Side-chain recognition between an antibody Fv and the sulfurtransferase GlpE

The target was the thiosulfate sulfurtransferase GlpE from Gammaproteobacteria: MQRHFKHISVEDARSLMAEEAVQLVDIRDPDSHAQNHIQGSIRVDNQNLKEFLDQADRKVPLIVYCYHGNASQSAAEFMGQQGFEQAYSLDGGFKRWHDLSQMDHSG

The starting binder was an antibody Fv with these heavy and light chains: VH: EVQLVESGGGLVKPGGSLKLSCAASGFDIDNNLMSWVRQTPEKRLEWVAMIWDDEDLIYYPDSVKGRFTISRDNAKNTLYLQMSSLRSEDTAMYYCARVNVFQGTDYWGQGTLVTVSA VL: DIQMTQSPASQSASLGESVTITCLASQTLLFSVAWYQQKPGKSPQLLIYAADILEDGVPSRFSGSGSGTKFSFKISSLQAEDFVSYYCQQYRVTPYTFGGGTKLEIK

In silico complex, binder last:
């Protein structure tokens, strides 16, 4: 069975975001997103999924993240099945992203 | 509070028809992926229909394709399953359920029993 | 269709023991596995999704693990209310399919 998504590291995600327009989706709970999230990300859950799918450009790279990078793999697979040409799951999720951002500031 | 309440089950002869209803409250079905899941007397669970809130994606497994039709009335917040050409193997408890593609089936109704026998 | 082979079909155990139920998928699922509890006369209730994430309100004695094709569900320190039926489900590819179930009985 072919996968419909790819893994992407935080470092590679930053590089892709610097080079291209990227769609960034947070599948964490509302309180986690409100407390802190990757700038420019849209929180997607069951209630707004149809609207997101109707409006999104399938040709623009999509990065999906959760807190640790596991559940986002299944979500990115679903998005790839919906026709996103470049669907990614962020390895390490928001936790890894945040940790690396803190290292940059302490640096 | 999310609730799903099924109705319309009963006894029907083979070849007959029956229409199930599922009244939803606590959320709007028009923004949700909705489904019917049945449980046979042998306790096997089988997914038998799924519909997006705008009816763009409708799915049936081969076992019911052509005989069952899922539909929704968003104004009444109600999901339907029209069953026709019923067979004895369609005897089951029929559950209305909300599907979360990230989390599986997160809410189930109480079920309505359909019995198909001569 | 993806076949989910759930074992055992039934299991006897005593209060306070631990049990493990497994599901084998005929194709890889990444993390798209859910586990349901069904009490007699009631509908199934979601316990675990994305292989290892507990639904809100689910006691921590329940846990899940696995990825790909082999998934496990464990109940630690069995309570009287846990002696009911359990089902796995894959939700990666339509049609979504269920394991055959496991009935847990008090010894």
């Amino acid at each position: 069975m072919q996968r419909h998504f790819k893994h992407i590291s935080v470092e590679d995600a930053r590089s892709l975001m610097a080079e291209e327009a990227v769609q960034l989706v947070d599948i964490r709970d509302p309180d986690s997103h409100a407390q802190n999230h990757i700038q420019g990300s849209i929180r997607v859950d069951n209630q707004n999924l149809k609207e997101f799918l109707d409006q999104a450009d399938r040709k623009v790279p999509l990065i999906v993240y959760c807190y640790h990078g596991n559940a986002s793999q299944s979500a990115a697979e679903f998005m790839g099945q919906q026709g996103f040409e470049q669907a990614y799951s962020l390895d390490g999720g928001f936790k890894r992203w945040h940790d690396l951002s803190q290292m940059d500031h302490s640096g | 509070e999310v609730q799903l309440v099924e109705s319309g089950g009963g006894l029907v002869k083979p070849g007959g028809s029956l229409k199930l209803s599922c009244a939803a409250s606590g959320f709007d079905i028009d923004n949700n992926l909705m489904s019917w899941v049945r449980q046979t007397p042998e306790k096997r669970l089988e997914w038998v229909a799924m519909i997006w809130d705008d009816e763009d994606l409708i799915y049936y497994p081969d076992s019911v394709k052509g005989r069952f039709t899922i539909s929704r009335d968003n104004a009444k917040n109600t999901l339907y399953l029209q069953m026709s050409s019923l067979r004895s193997e369609d005897t089951a408890m029929y559950y209305c359920a909300r599907v979360n593609v990230f989390q599986g089936t997160d809410y189930w109704g109480q079920g309505t029993l359909v019995t198909v026998s001569a | 269709d993806i076949q989910m082979t759930q074992s055992p079909a039934s299991q006897s155990a005593s209060l306070g023991e631990s049990v493990t139920i497994t599901c084998l998928a005929s194709q890889t699922l990444l993390f798209s596995v859910a586990w349901y509890q069904q009490k007699p006369g009631k509908s199934p209730q979601l316990l675990i999704y994305a292989a290892d994430i507990l639904e809100d309100g689910v006691p921590s004695r329940f846990s899940g693990s696995g990825s790909g094709t082999k998934f496990s569900f464990k109940i630690s320190s069995l309570q009287a209310e846990d002696f009911v039926s359990y089902y796995c489900q894959q939700y990666r590819v339509t049609p979504y399919t269920f394991g055959g179930g496991t009935k847990l009985e008090i010894k």

The site spanned helical and loop residues of GlpE. The heavy chain met a largely hydrophobic patch including target Ile27, Val44, Leu49 and Phe78, with Asn46 and Lys50 at its edge. The light chain lay along the target stretch from Asn70 to Glu77 and reached toward the N-terminus. Residues are numbered sequentially along each chain, not by an antibody convention.

All structures and binding outcomes described here were computed, and none was measured. Each variant was made from the baseline, the best design up to that point, and compared with it.

The first swap, light L29F, replaced a CDR-L1 leucine that only grazed target Ser74. Compared with the baseline, the variant showed a large loss of predicted affinity. No reliable pose emerged. Since the leucine offered the target so little, it may have been supporting its own loop in a way the larger ring could not.

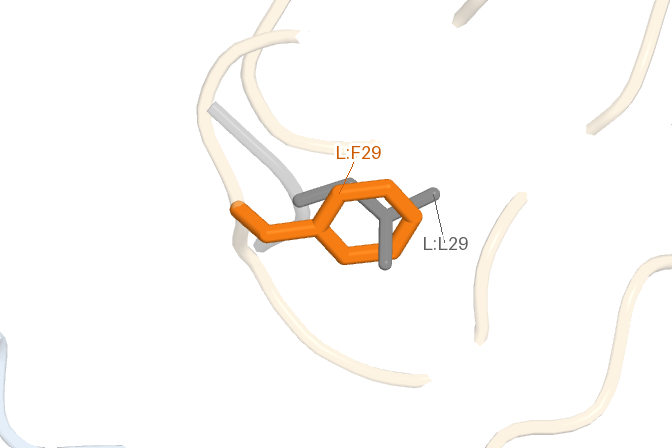
Light L29F laid onto the baseline pose, with no target residue near enough to draw; close-ups show the old side chain in gray, the new in orange and target residues in blue. Dashes in these pictures mark polar contacts in a single prediction; a bond that most other predictions lack is treated as absent in the text.

Light L30V changed the next residue, which rested against target Phe5 and Glu77. The computed effect on binding was strongly unfavorable, and the complex could not be modelled with confidence. Valine is shorter than leucine and branches nearer the backbone, so it plausibly failed to reach the same surface.

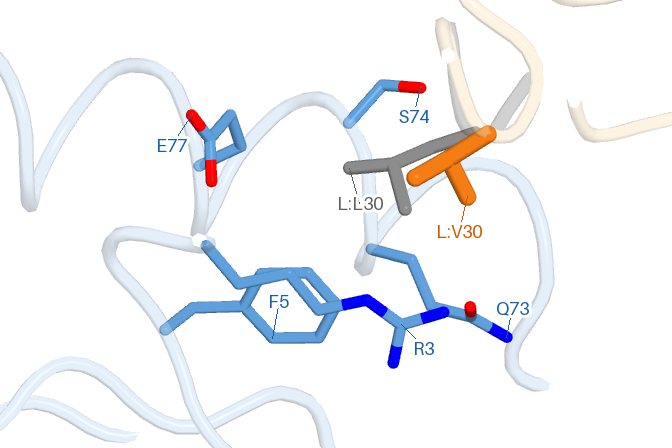
Light L30V laid onto the baseline pose, beside target Arg3, Phe5, Gln73, Ser74 and Glu77.

In CDR-L3, light R92K replaced an arginine that lay against target Met1, formed a salt bridge with Glu77 and made a backbone hydrogen bond with Gln81. The swap was a large loss for predicted binding. Lysine merely brushed Gln81, and light Ile2 and Val93 also lost their hold on target Met1. Keeping the positive charge did not preserve the arrangement, though which of these changes mattered, if any, was unclear.

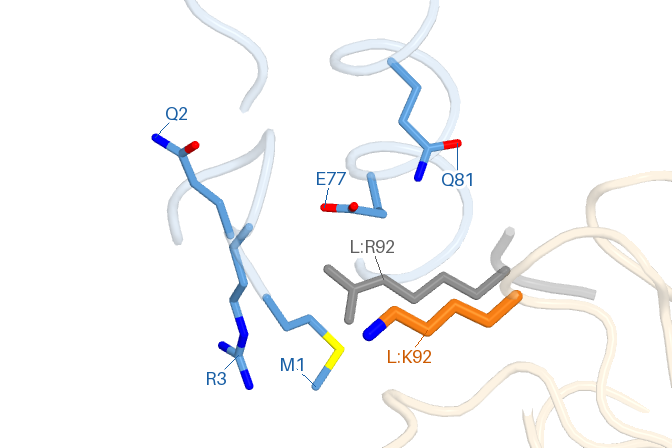
Light R92K with target Met1, Gln2, Arg3, Glu77 and Gln81.

Light V93L lengthened the adjacent side chain, which sat against target Met1. The resulting binder was predicted to grip about as firmly as the baseline. Leucine left Met1 and made only glancing contact with target Glu77 and Gln81, suggesting that the original contact was worth little.

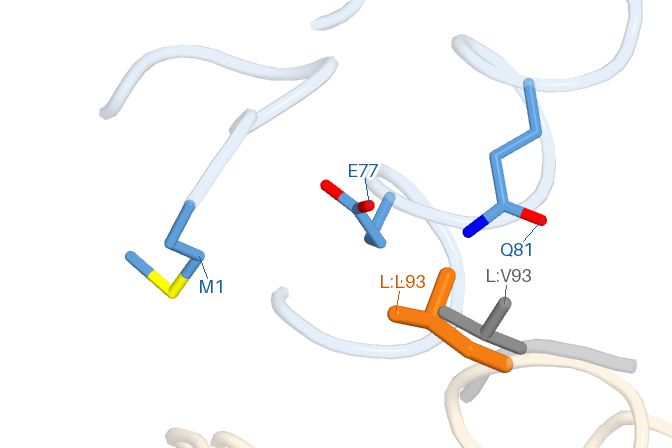
Light V93L with target Met1, Glu77 and Gln81.

Heavy D53F placed an aromatic ring in CDR-H2, where an aspartate had leaned on target Lys50. This variant showed a gain in predicted affinity and became the baseline. Phenylalanine covered target Leu49 as well as Lys50, while heavy Trp52 gave up those residues and gained target Gln82. The aspartate had made no salt bridge with the lysine, and the ring probably made better use of a surface built from a leucine and the hydrocarbon stem of Lys50.

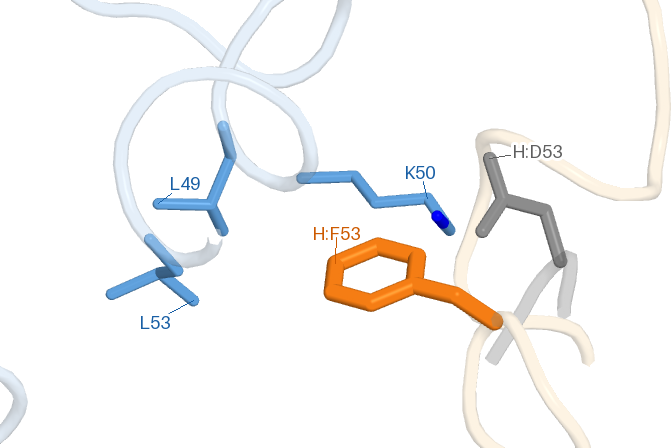
Heavy D53F with target Leu49, Lys50 and Leu53.

Heavy N31R+N32Y altered neighboring asparagines in CDR-H1. Asn31 had skimmed target Asn46 and Lys50, and Asn32 had hydrogen-bonded to Asn46. The computed effect was neutral, and the baseline stood. Arginine lightly touched target Asn46, Gln47 and Glu51, while tyrosine lay on Asn46 and hydrogen-bonded to Gln47. Heavy Val101 also gained contact with target Leu49 and a backbone hydrogen bond to Asn46. The new interactions may simply have offset what was given up.

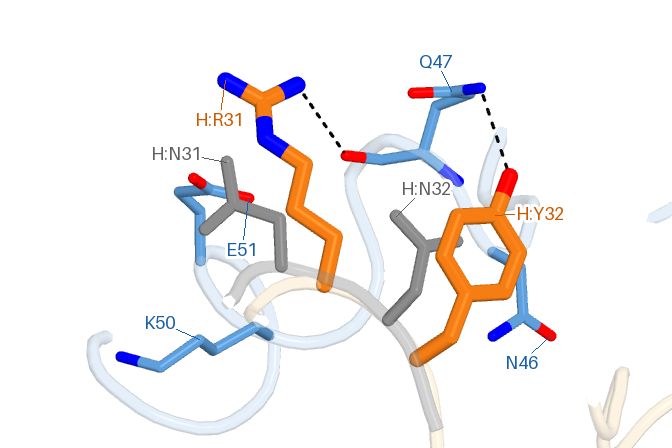
Heavy N31R+N32Y with target Asn46, Gln47, Lys50 and Glu51.

Heavy V101I added one carbon to a CDR-H3 side chain that sat on target Phe78. The swap was a loss for predicted binding. Isoleucine kept Phe78 and reached target Leu49 too, so the contacts alone did not explain the result. Crowding in an already snug space was one possibility.

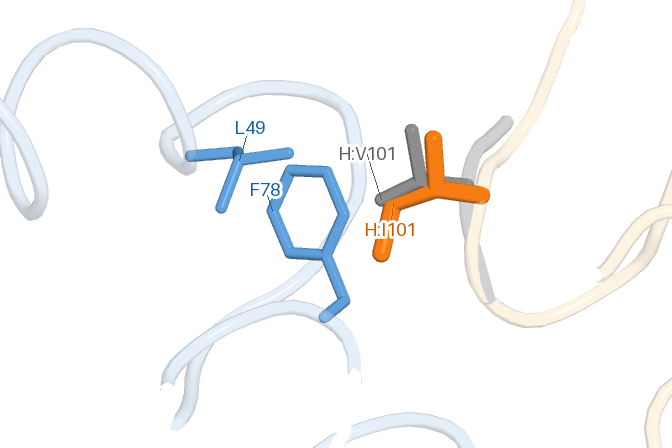
Heavy V101I with target Leu49 and Phe78.

Heavy D106Y + light R92V changed both third loops. Heavy Asp106 had barely met target Asn46, whereas light Arg92 lay against Met1 and paired with Glu77. The binder was predicted to grip far less firmly than the baseline. Tyrosine remained marginal to Asn46, and valine only grazed target Gln81. Heavy Trp52 lost target Gln82, although light Leu30 gained Ser74. Either swap, or both, could have caused the decline.

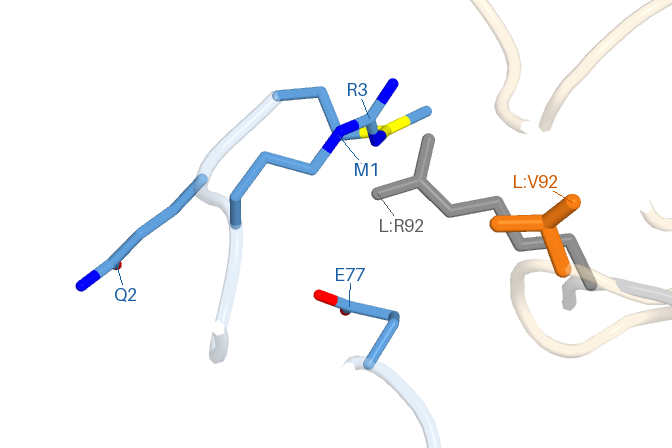
The light R92V swap of this pair, with target Met1, Gln2, Arg3 and Glu77.

Heavy D28T removed a negative charge from a CDR-H1 position that had no persistent contact with GlpE. Predicted affinity was essentially unchanged. Threonine likewise stayed clear of the target, consistent with a position outside the interface.

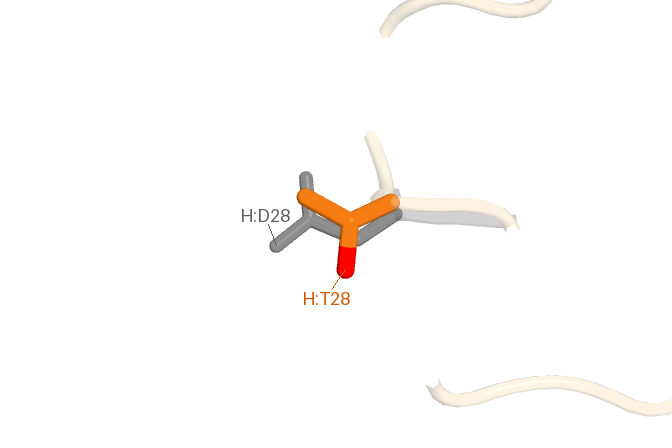
Heavy D28T, with no target residue near enough to draw.

Heavy N31T returned to the asparagine that skimmed target Asn46 and Lys50. Its modelled effect on binding was neutral. Threonine settled against Lys50, but such a small contact at the rim apparently added too little to matter.

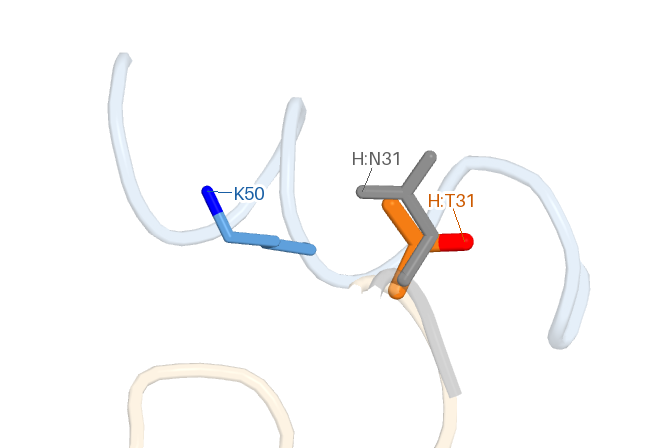
Heavy N31T with target Lys50.

Light S32A removed a hydroxyl from CDR-L1, where the serine had engaged target Ser74 through both side-chain and backbone hydrogen bonds. The swap was a gain for predicted binding and was carried forward. Alanine hardly touched Ser74, and light Phe31 lost its backbone hydrogen bond to that residue as well. Light Leu30 now lay against Ser74, while light Arg92 came close to the similarly charged target Arg3. A hydrogen bond must repay the cost of stripping water from its partners, and these may have been worth less than the closer nonpolar fit that replaced them.

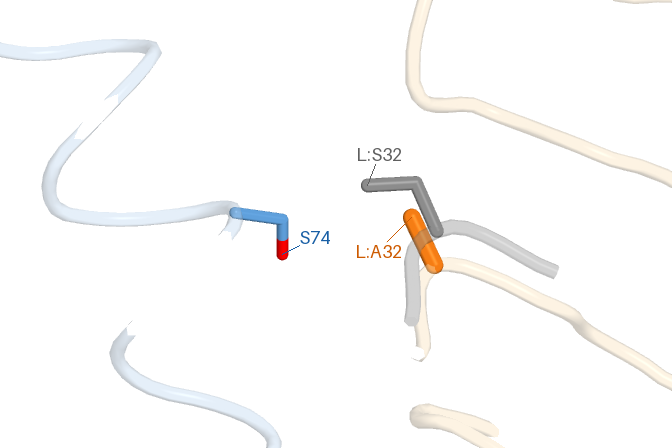
Light S32A with target Ser74.

Heavy F53Y+F102M changed the phenylalanine covering target Leu49 and Lys50 together with the one in CDR-H3 that nestled among target Ile27, Val44, Asp45, Ala75 and Met79. The binder was expected to hold the target much less firmly than the baseline. Tyrosine kept Lys50 and hydrogen-bonded to target Asp54, but left Leu49. Methionine touched Ile27, Leu49 and Ala75, abandoning the rest of the pocket. Heavy Val99 also lost its backbone hydrogen bond to target Asn46, and light Leu30 lost Ser74. Poorer hydrophobic filling was a likely cause, but it could not be assigned to one swap.

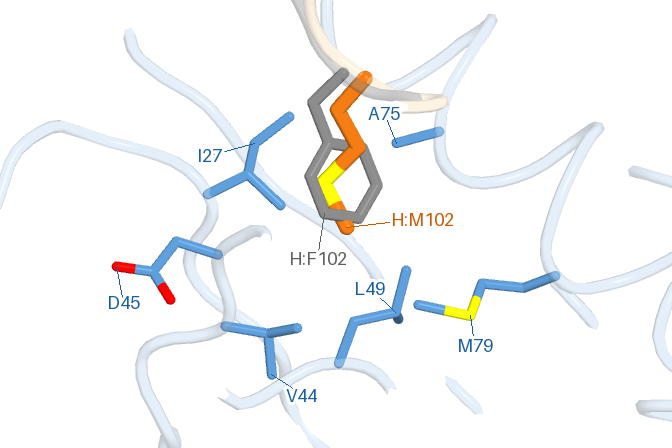
The heavy F102M swap of this pair, with target Ile27, Val44, Asp45, Leu49, Ala75 and Met79.

Heavy N100Y + light L30Q replaced a CDR-H3 asparagine resting on target Asn46 and the leucine that by then covered target Phe5, Gln73, Ser74 and Glu77. The variant showed a large drop in predicted affinity. Tyrosine lay against target Asp45 and Asn46, but glutamine made only faint contacts. Heavy Phe102 lost target Val44 and Asp45, and light Ile53 lost Tyr67. The result agreed with the earlier sensitivity of light position 30, although the tyrosine could equally have disturbed CDR-H3.

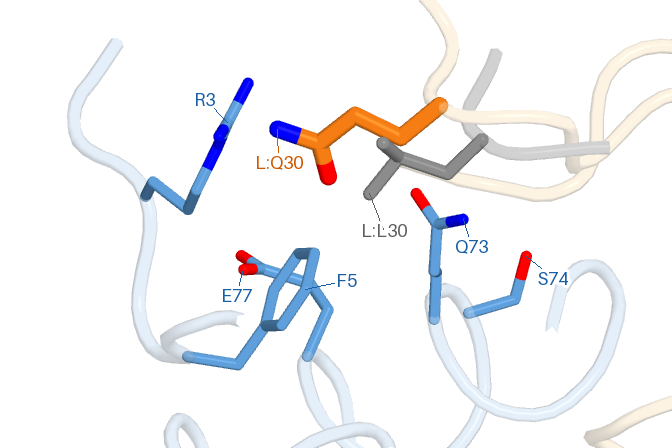
The light L30Q swap of this pair, with target Arg3, Phe5, Gln73, Ser74 and Glu77.

Heavy R98Y+F102Y introduced tyrosines into CDR-H3, replacing an arginine that brushed target Asn46 and Gln47 and the phenylalanine in the pocket. The computed effect was strongly unfavorable, and no dependable pose was found. A hydroxyl may have been unwelcome in the mostly nonpolar pocket, or the loop may have needed its arginine for shape. The pair did not distinguish these explanations.

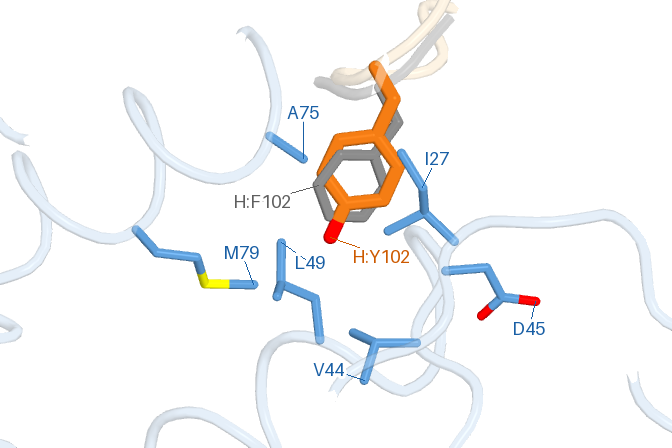
The heavy F102Y swap of this pair, with target Ile27, Val44, Asp45, Leu49, Ala75 and Met79.

Heavy L57K + light R92Q combined a CDR-H2 position that had no lasting target contact with another swap of the CDR-L3 arginine. That arginine still touched target Met1 and paired with Glu77, but also sat near Arg3. The combination was a gain for predicted binding and became the baseline. Lysine hydrogen-bonded to target Gln82, and glutamine only skimmed Arg3. Light Leu30 gained contact with Arg3, while heavy Val99 lost its backbone hydrogen bond to target Asn46. Relief of charge repulsion may have helped, though neither swap was tested alone. The salt bridge was evidently dispensable in this setting, so its loss was not a sufficient explanation for the earlier lysine and valine results.

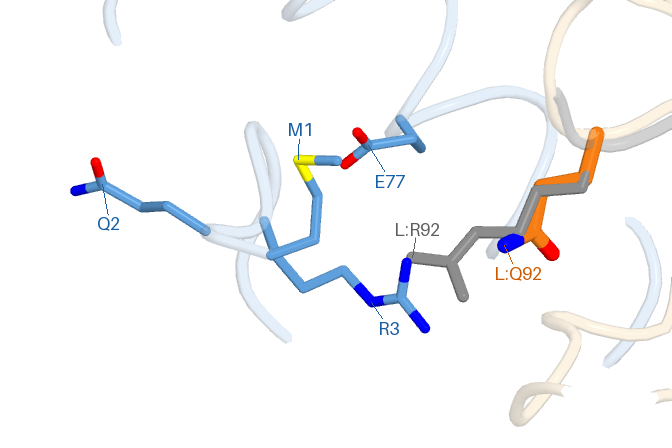
The light R92Q swap of this pair, with target Met1, Gln2, Arg3 and Glu77.

Heavy K57H replaced the new lysine, which hydrogen-bonded to target Gln82. The binder was predicted to grip about as firmly as before, and lysine was retained. Histidine made no stable target contact, which implied that the hydrogen bond contributed little. The preceding gain may instead have come from the light-chain glutamine or from removing the leucine.

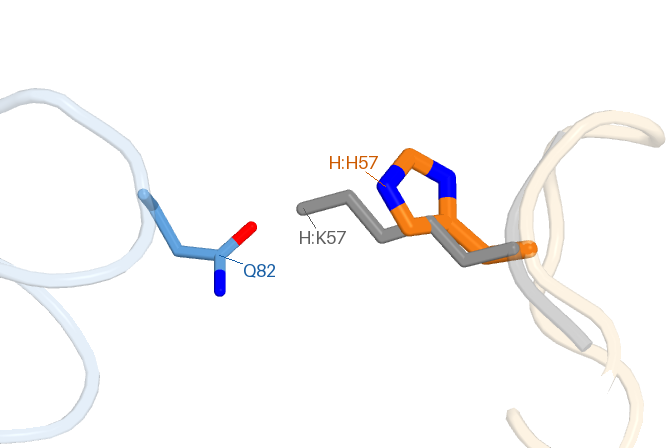
Heavy K57H with target Gln82.

Heavy N31S shortened the asparagine at the fringe of target Asn46 and Lys50. The variant showed no appreciable change in predicted affinity. Serine touched the same residues just as lightly, further evidence that this rim position tolerated varied polar side chains.

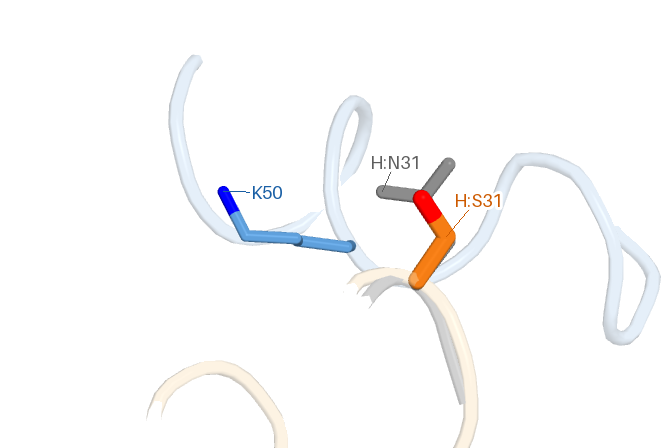
Heavy N31S with target Lys50.

Heavy D30E lengthened a CDR-H1 acid that barely reached target Lys50. The computed effect was neutral, and the swap was not kept. Glutamate remained in marginal contact with the lysine, so the extra reach apparently produced no useful charge pair.

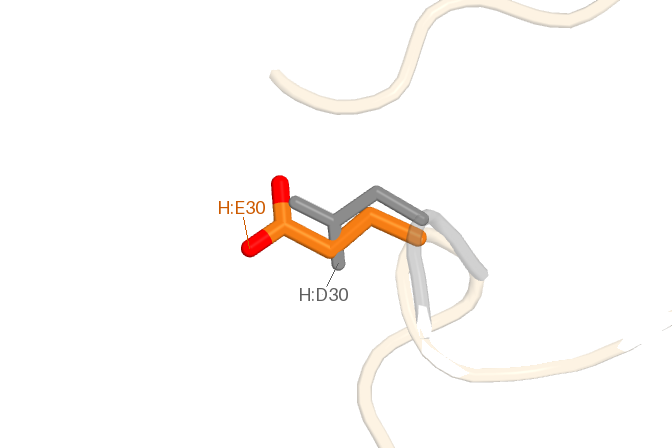
Heavy D30E, with no target residue near enough to draw.

The best design overall carried heavy D53F+L57K and light S32A+R92Q. It was predicted to bind far better than the starting Fv, with a confidently modelled interface.

Its sequences were: VH: EVQLVESGGGLVKPGGSLKLSCAASGFDIDNNLMSWVRQTPEKRLEWVAMIWFDEDKIYYPDSVKGRFTISRDNAKNTLYLQMSSLRSEDTAMYYCARVNVFQGTDYWGQGTLVTVSA VL: DIQMTQSPASQSASLGESVTITCLASQTLLFAVAWYQQKPGKSPQLLIYAADILEDGVPSRFSGSGSGTKFSFKISSLQAEDFVSYYCQQYQVTPYTFGGGTKLEIK

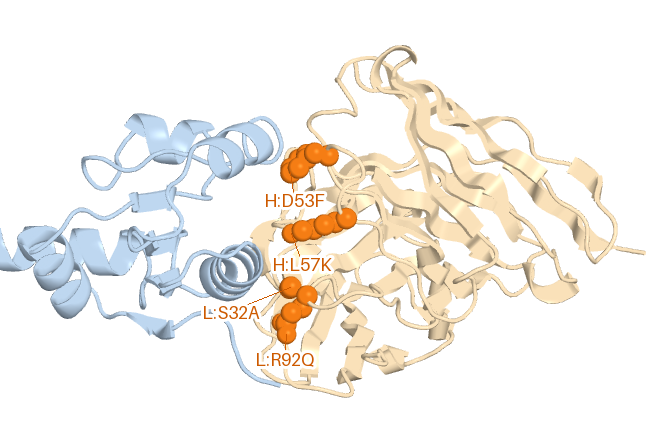
The final complex, with the target in pale blue, the binder in pale orange and the side chains that differ from the start as orange spheres.

For this face of GlpE, the predictions favored closely fitted nonpolar side chains. On the heavy chain, these were Phe53 over target Leu49, Lys50 and Leu53, a compact Val101 on Phe78, and Phe102 against Ile27, Val44, Asp45 and Ala75, although position 102 was only varied in pairs. On the light chain, they were Leu30 across target Arg3, Phe5, Gln73, Ser74 and Glu77, with Leu29 beside it and a small alanine at 32. Heavy Trp52 and light Phe31, Ala50 and Ile53 added packing but were never varied.

At the edges, the predictions favored neutral glutamine at light 92, near target Arg3, when accompanied by lysine or histidine at heavy 57. Heavy 28, 30 and 31 and light 93 tolerated the swaps tried. The changes to avoid were extra bulk at light 29 or heavy 101, a shorter side chain at light 30 and lysine at light 92. On the weaker evidence of paired swaps, replacing heavy Phe102, making light 30 polar or placing valine at light 92 also looked unfavorable. Additional hydrogen bonds were a poor guide to predicted binding, which appeared to depend more on the size and fit of the hydrophobic contacts.